Biochemist: The target is a Streptomyces GNAT family N-acetyltransferase: MPSVVRRRVDADLGACAAVLAEVHAHSGYPHHWPEEPVRWLTPDGLTAAWVAEAGGVVLGHAALCGREVSRLYVSPGARGLGLGARLLAAVEAEAAARGVRLVLEVKTSDVSAVALYERRGWARRGTERQEWGVSGATEEVMVHRYEAPVGGREAGA

The starting design is a 66-residue minibinder: QSYRFRFDDGRTIVVANDAELRAFLAEHFGIEADSDLADAAVADRKLLREIAAENGARVDFNPNLQ

Predicted complex (target, then binder):
């Protein structure tokens, strides 16, 4: 099944939200389900967003907010096809074009995402404890911070 | 909208929505959740940043939570 990674358009937002709901039901991302998913997908500070699709069906999403990779997710039924890596590559290409060095945060328990970033040469810059929620409903979450590799591509040298 | 507070002492606290923000303001900044000041802080990002700074914290809006 041929797939395409392309810039997101507003008409994609419904499908992006539907895939997000699948991801949330399957693995709990995002940690808190947003009351208005389309607004969550269009935050202040959004620079650009992409979808992965096949035959007009959205299967994955990624966003760039300033220098942060965000909202990177792939339909559970489409995992194992390299779509996460292809989405991340699109964000990396945009950041390179803008002269911006990418960062991201990821839960340490998201082992597949951690493996993806490390395979692509992202450097772990720290690990921190975060408290998510408020009194009576708080959760301690361990988060890795990553920074994208600086230039010096093997082929470009 | 979600909020990430990074404290000068190294703590990071994430709240998911405005209702949690009001509870956070009461618990961590001593601002009653139903007060005029809480109302203003929820409505005005610049004011919320100033309040956070007075309490040893920085706030990010709609943080990237992978």

How does it sit?

Structural biologist: Its second strand pairs with the target's backbone at Glu131 and Gly133, and its first helix covers target Val134. Binder Arg4, Arg6 and Arg45 form salt bridges, and Leu65, in the tail, rests on target Trp132. All structures and binding effects here are computed, not measured.

Biochemist: The first mutant has phenylalanine in place of that Leu65. Gain, loss or no change?

Structural biologist: Essentially no predicted change, so leucine stays. The ring's placement is too uncertain to interpret.

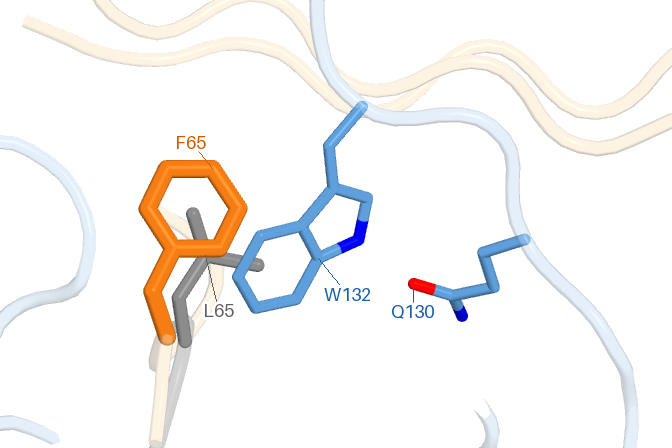
Phenylalanine in place of Leu65 near target Gln130 and Trp132, with the old side chain gray, the new orange and the target's residues blue. The close-ups each come from a single predicted structure, whose polar contacts are dashed; the description keeps to bonds found in a majority of the models.

Biochemist: Binder Thr12 lies against target Gln130 and pairs with Glu131's backbone. Does valine in its place strengthen binding?

Structural biologist: Yes, predicted binding is far stronger, making this the best design so far. Valine keeps those contacts, and binder Asn64 gains hydrogen bonds to target Glu68, Ser70 and Arg71. Swapping a hydroxyl for a methyl may favor the strand and its packing.

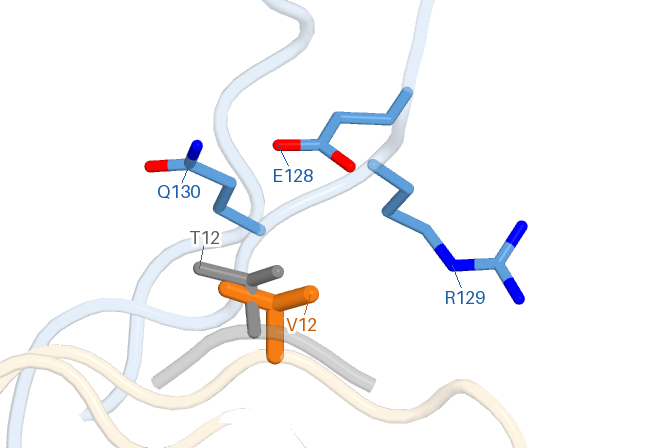
Valine in place of Thr12, beside target Glu128, Arg129 and Gln130.

Biochemist: Besides those bonds, Asn64 touches target Cys65. Say whether glutamine in its place raises binding.

Structural biologist: It lowers predicted binding, so it is dropped. Glutamine still bonds to target Arg71 and touches Glu68, but loses Cys65 and Ser70. It is probably too long.

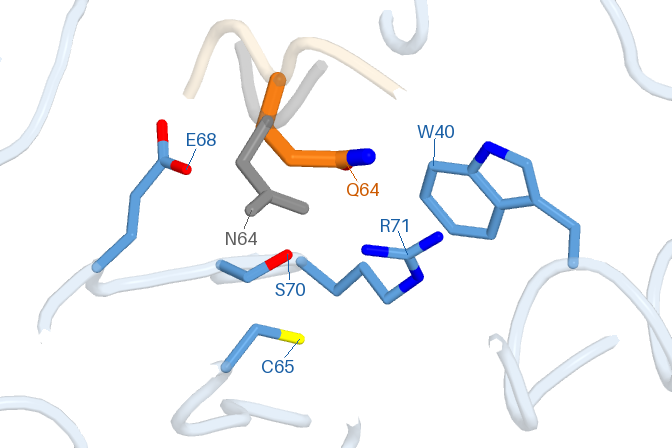
Glutamine in place of Asn64, with target Cys65, Glu68, Ser70 and Arg71.

Biochemist: Does serine in place of the same Asn64 reduce the binder's hold?

Structural biologist: No, the modelled hold becomes firmer, and serine is kept. It sits against target Ser70 and bonds to Arg71's backbone, while binder Asn62 and Gln66 gain backbone bonds to target Arg71 and His32, respectively. A short side chain may let the tail settle.

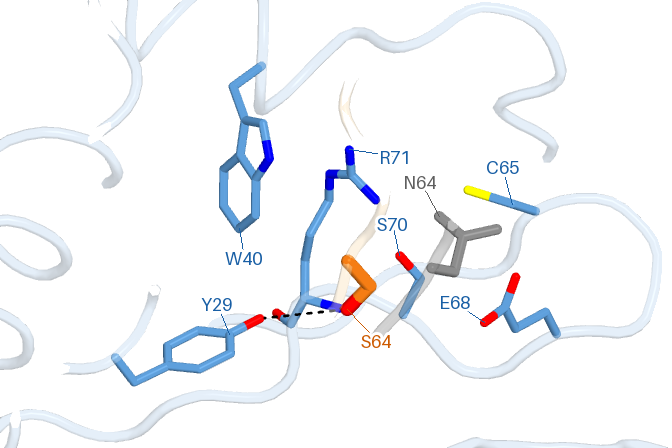
Serine in place of Asn64, with target Glu68, Ser70 and Arg71.

Biochemist: Next come aspartate in place of Glu20, glutamine in place of Arg45 and methionine in place of Leu65. On the target, Glu20 touches Val134, Arg45 pairs with Asp44, and Leu65 nestles among Glu105, Val106, Trp132 and Val143. Gain, loss or no change?

Structural biologist: A large predicted loss, and none is kept. Asp20 still reaches target Val134, but Gln45 only grazes Asp44, Met65 loses Glu105, and the tail's bonds to His32 disappear. This mutant cannot separate the causes.

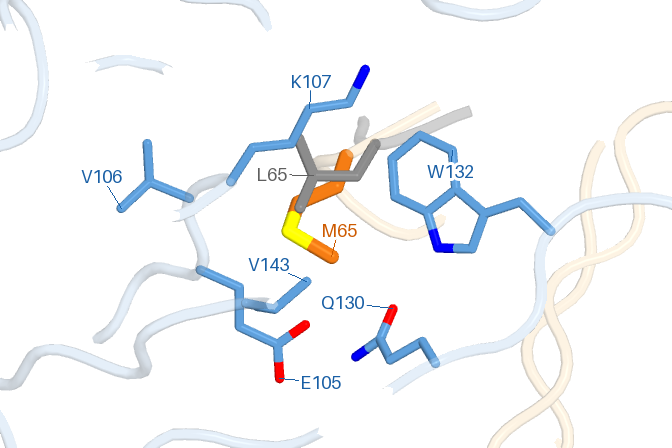
Methionine in place of Leu65, among target Glu105, Val106, Trp132 and Val143.

Biochemist: Binder Arg6 forms salt bridges with target Glu105 and Glu128. Does histidine in its place bind more strongly?

Structural biologist: No, predicted binding weakens, so arginine stays. Histidine makes no lasting contact, presumably being too short and too weakly charged for these glutamates.

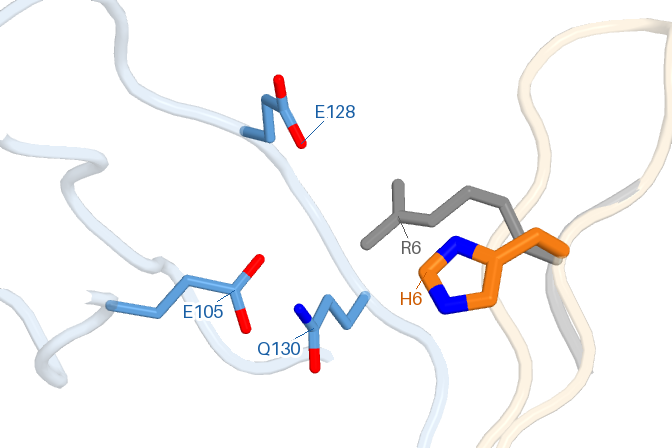
Histidine in place of Arg6, near target Glu105 and Glu128.

Biochemist: Binder Val14 pairs with the backbone of target Glu131 and Gly133 and leans on Trp132. Say whether isoleucine in its place raises binding.

Structural biologist: Predicted binding falls, and valine stays. Isoleucine makes the same contacts, so they don't explain the drop, although binder Gln66 loses a bond to target His32.

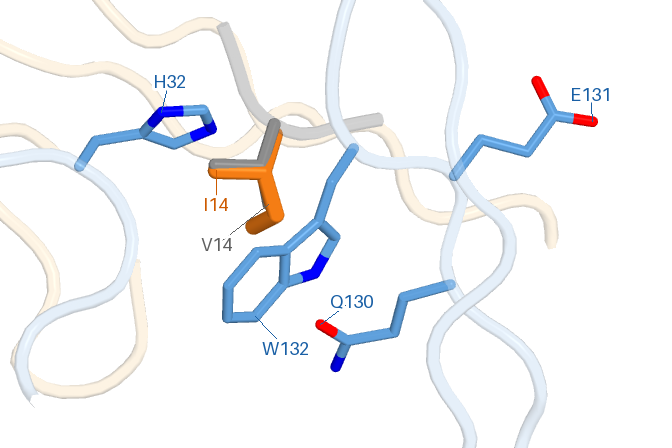
Isoleucine in place of Val14, beside target Glu131 and Trp132.

Biochemist: Now lysine in place of Arg4, methionine in place of Val14 and aspartate in place of Ser64. Arg4 pairs with target Glu105, and the others sit as described. Is the hold reduced?

Structural biologist: No, it is predicted to tighten, and all three carry forward. Lys4 and Met14 preserve the old contacts. Asp64 does too, adding a hydrogen bond to target Tyr29, and binder Gln66 pairs with target His31's backbone. No single mutation can take the credit.

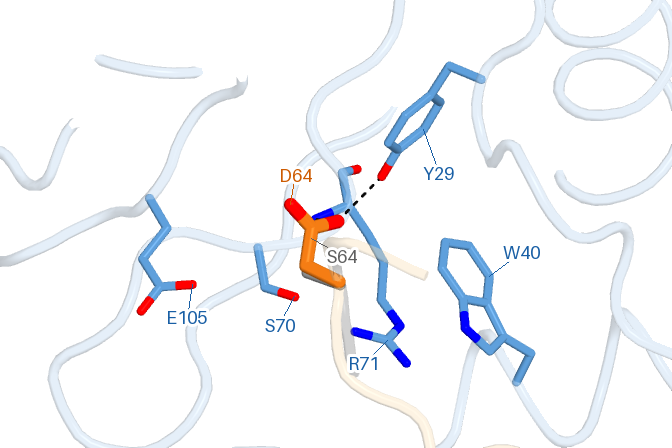
Aspartate in place of Ser64, with target Tyr29, Ser70 and Arg71.

Biochemist: Take tyrosine in place of Arg45, the salt-bridge partner of target Asp44. Gain, loss or no change?

Structural biologist: A large computed loss, so arginine stays. Tyrosine hardly reaches Asp44, and binder Arg6, Asn62 and Gln66 all lose contacts. The bulky ring may disturb the wider fit.

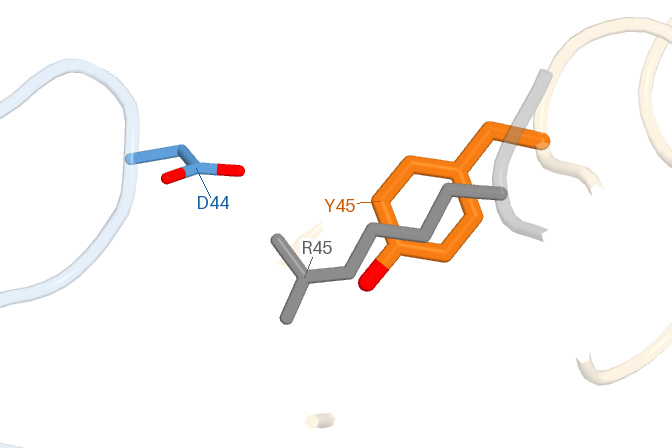
Tyrosine in place of Arg45, near target Asp44.

Biochemist: Binder Glu20 rests on target Val134. Does aspartate in its place, alone this time, strengthen binding?

Structural biologist: No, predicted binding weakens sharply, and glutamate stays. Aspartate still touches Val134, but binder Ala23 and Phe24 lose it, and Glu27 loses its bond to target Ser135's backbone. Aspartate, shorter and less suited to helices, may unsettle this one. That could also explain the earlier loss in combination.

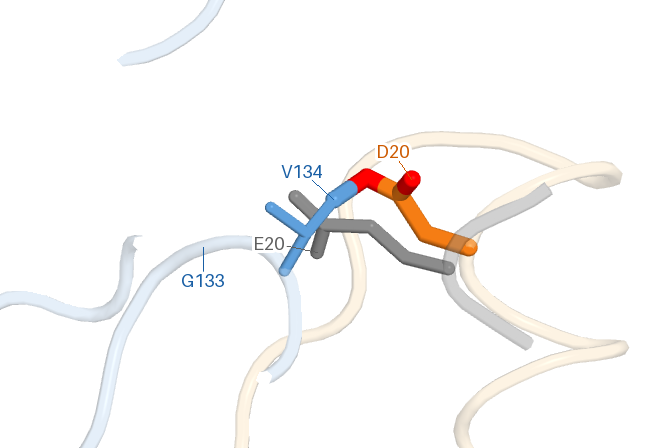
Aspartate in place of Glu20, beside target Gly133 and Val134.

Biochemist: Binder Gln66 hydrogen-bonds to target His31, His32 and Trp40. Say whether proline in its place raises binding.

Structural biologist: It lowers predicted binding greatly and is dropped. Proline just rests on target Tyr29. Lacking both a backbone NH and a polar side chain, it probably cannot anchor the tail.

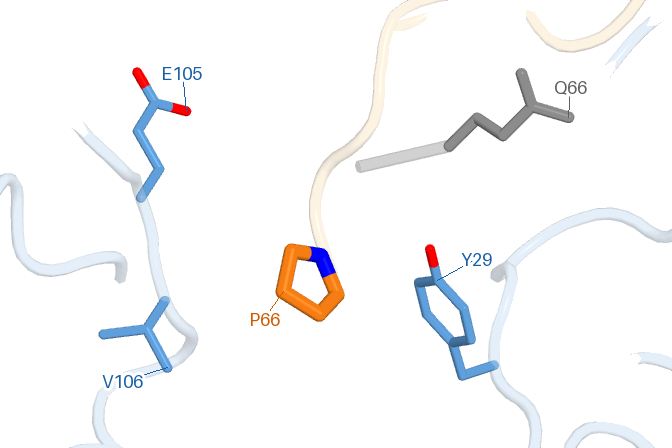
Proline in place of Gln66, with the old binder laid onto the new pose, near target Tyr29, Glu105 and Val106.

Biochemist: Next are serine in place of Asp9, leucine in place of Ala41, arginine in place of Glu50 and glutamate in place of Asp60. None of the originals steadily touches the target. Does the hold loosen?

Structural biologist: No, the modelled hold firms up, and this becomes the best design so far. Only Glu60 approaches the target, beside the like-charged Glu68. However, binder Arg11 and Ile13 now meet target Glu131, Arg11 through a salt bridge. The benefit seems indirect and can't be assigned to one mutation.

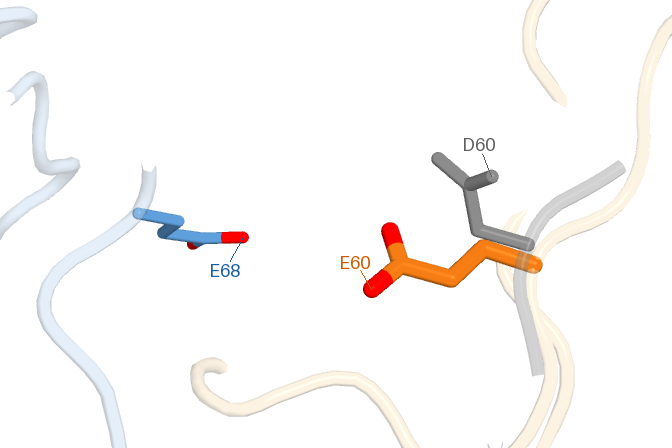
Glutamate in place of Asp60, near target Glu68.

Biochemist: Binder Pro63 bonds through its backbone to target Trp40. With tyrosine in its place, gain, loss or no change?

Structural biologist: A predicted loss, so proline stays. Tyrosine lies against target Glu68 instead, and the binder shifts. Proline's rigidity may help shape the tail.

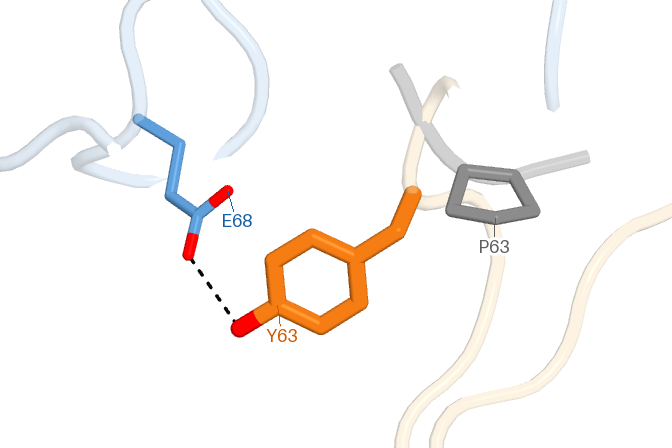
Tyrosine in place of Pro63, beside target Glu68.

Biochemist: Val12 still lies on target Gln130 and pairs with Glu131. Does glutamine in its place give stronger binding?

Structural biologist: No, much weaker by prediction, and valine stays. Glutamine adds hydrogen bonds to target Glu128 and Gln130, yet binder Gln66 loses its backbone pairing with target His31 and His32. As the threonine comparison suggested, this position seems to prefer a compact nonpolar residue.

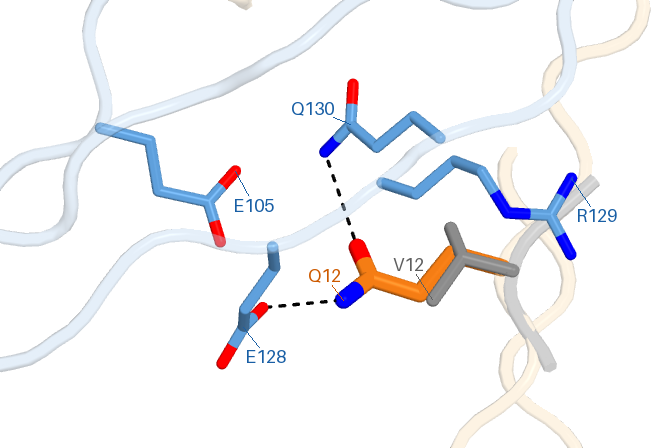
Glutamine in place of Val12, with target Glu128 and Gln130.

Biochemist: Binder Met14 bonds to target Glu131 and Gly133 and touches Trp132. Say whether proline in its place raises binding.

Structural biologist: Predicted binding drops steeply, so methionine stays. Proline touches target His32 and Trp132, but the backbone bonds vanish and the binder moves. Its missing NH likely breaks the strand pairing.

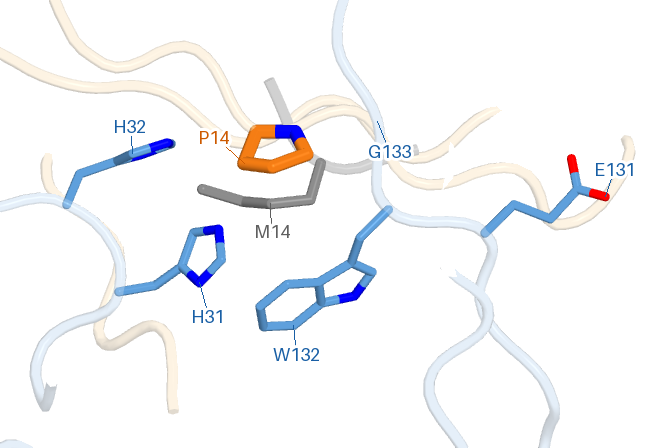
Proline in place of Met14, with target His32, Glu131, Trp132 and Gly133.

Biochemist: Does alanine in place of Arg45, which still pairs with target Asp44, reduce the hold?

Structural biologist: No, the predicted hold is about the same, and arginine is retained. Alanine makes no steady contact, so the salt bridge looks dispensable. Tyrosine's problem was more likely its bulk.

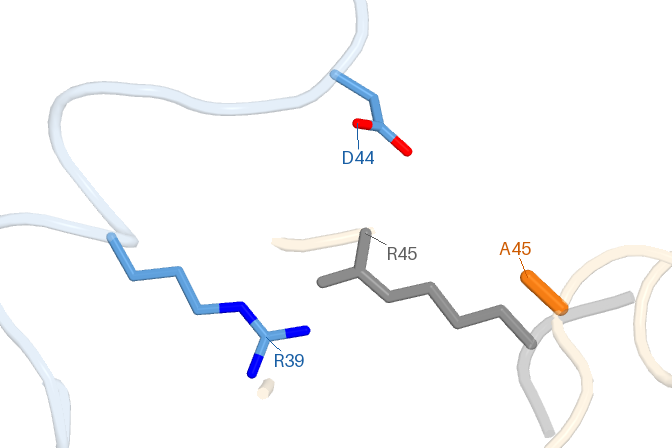
Alanine in place of Arg45, near target Arg39 and Asp44.

Biochemist: Consider arginine in place of Met14, the strand residue against target Trp132. Gain, loss or no change?

Structural biologist: A large predicted loss, and it is dropped. Arginine keeps the strand pairing, adding a salt bridge to target Glu105 and a hydrogen bond to Gln130. But the tail loses backbone bonds to target His31, His32 and Trp40, so the long, charged side chain may displace it.

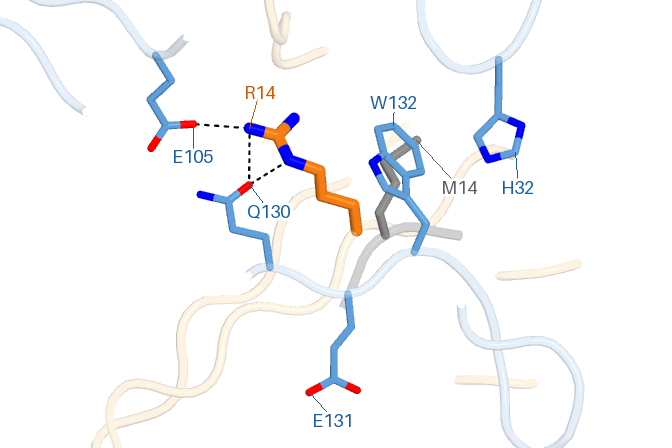
Arginine in place of Met14, with target Glu105, Gln130 and Trp132.

Biochemist: Binder Ile13 lies against target Glu131. Does arginine in its place strengthen binding?

Structural biologist: No, computed binding weakens, so isoleucine stays. Arginine keeps that contact and bonds to target Gly133's backbone, but binder Arg11 stops packing on target Glu131, and Phe24 leaves Val134. It may crowd its neighbors.

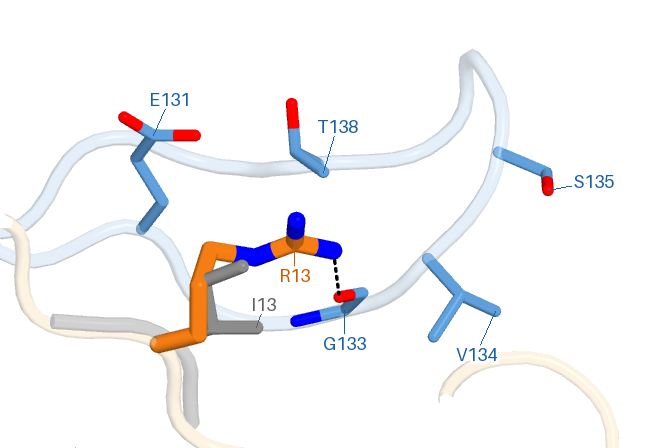
Arginine in place of Ile13, with target Glu131, Gly133 and Val134.

Biochemist: Which design is best overall?

Structural biologist: The one completed by Ser9, Leu41, Arg50 and Glu60, which also carries Lys4, Val12, Met14 and Asp64. It is predicted to bind far better than the start, with a confidently modelled interface.

Its sequence is: QSYKFRFDSGRVIMVANDAELRAFLAEHFGIEADSDLADALVADRKLLRRIAAENGARVEFNPDLQ

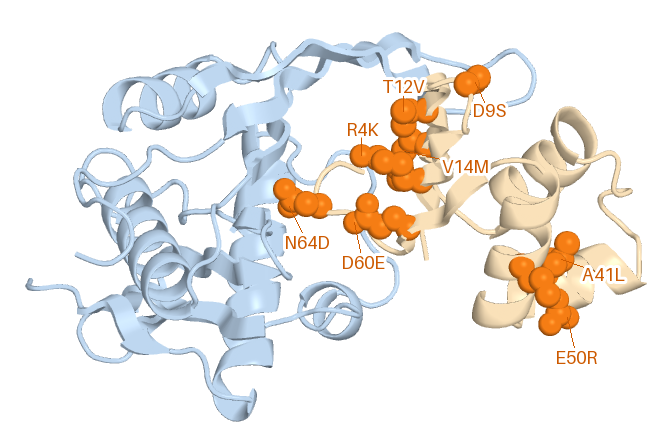
The final complex, target pale blue and binder pale orange, with side chains that differ from the start as orange spheres.

Biochemist: What does this target want from a binder?

Structural biologist: The predictions favor a strand paired with target Glu131 and Gly133, carrying valine at binder position 12, isoleucine at 13, and a nonpolar residue with a free backbone NH at 14, here methionine. They favor long positive side chains at 4 and 6, facing the target's Glu105 and Glu128 patch, and glutamate at 20, in the helix over target Val134. The tail does best with proline at 63, a short polar residue at 64, leucine at 65 against target Trp132, and glutamine at 66.

They disfavor proline at 14 or 66, isoleucine at 14, aspartate at 20, and tyrosine at 45 or 63. Long polar residues at 12 to 14 also fare poorly: each adds bonds locally while contacts elsewhere are lost.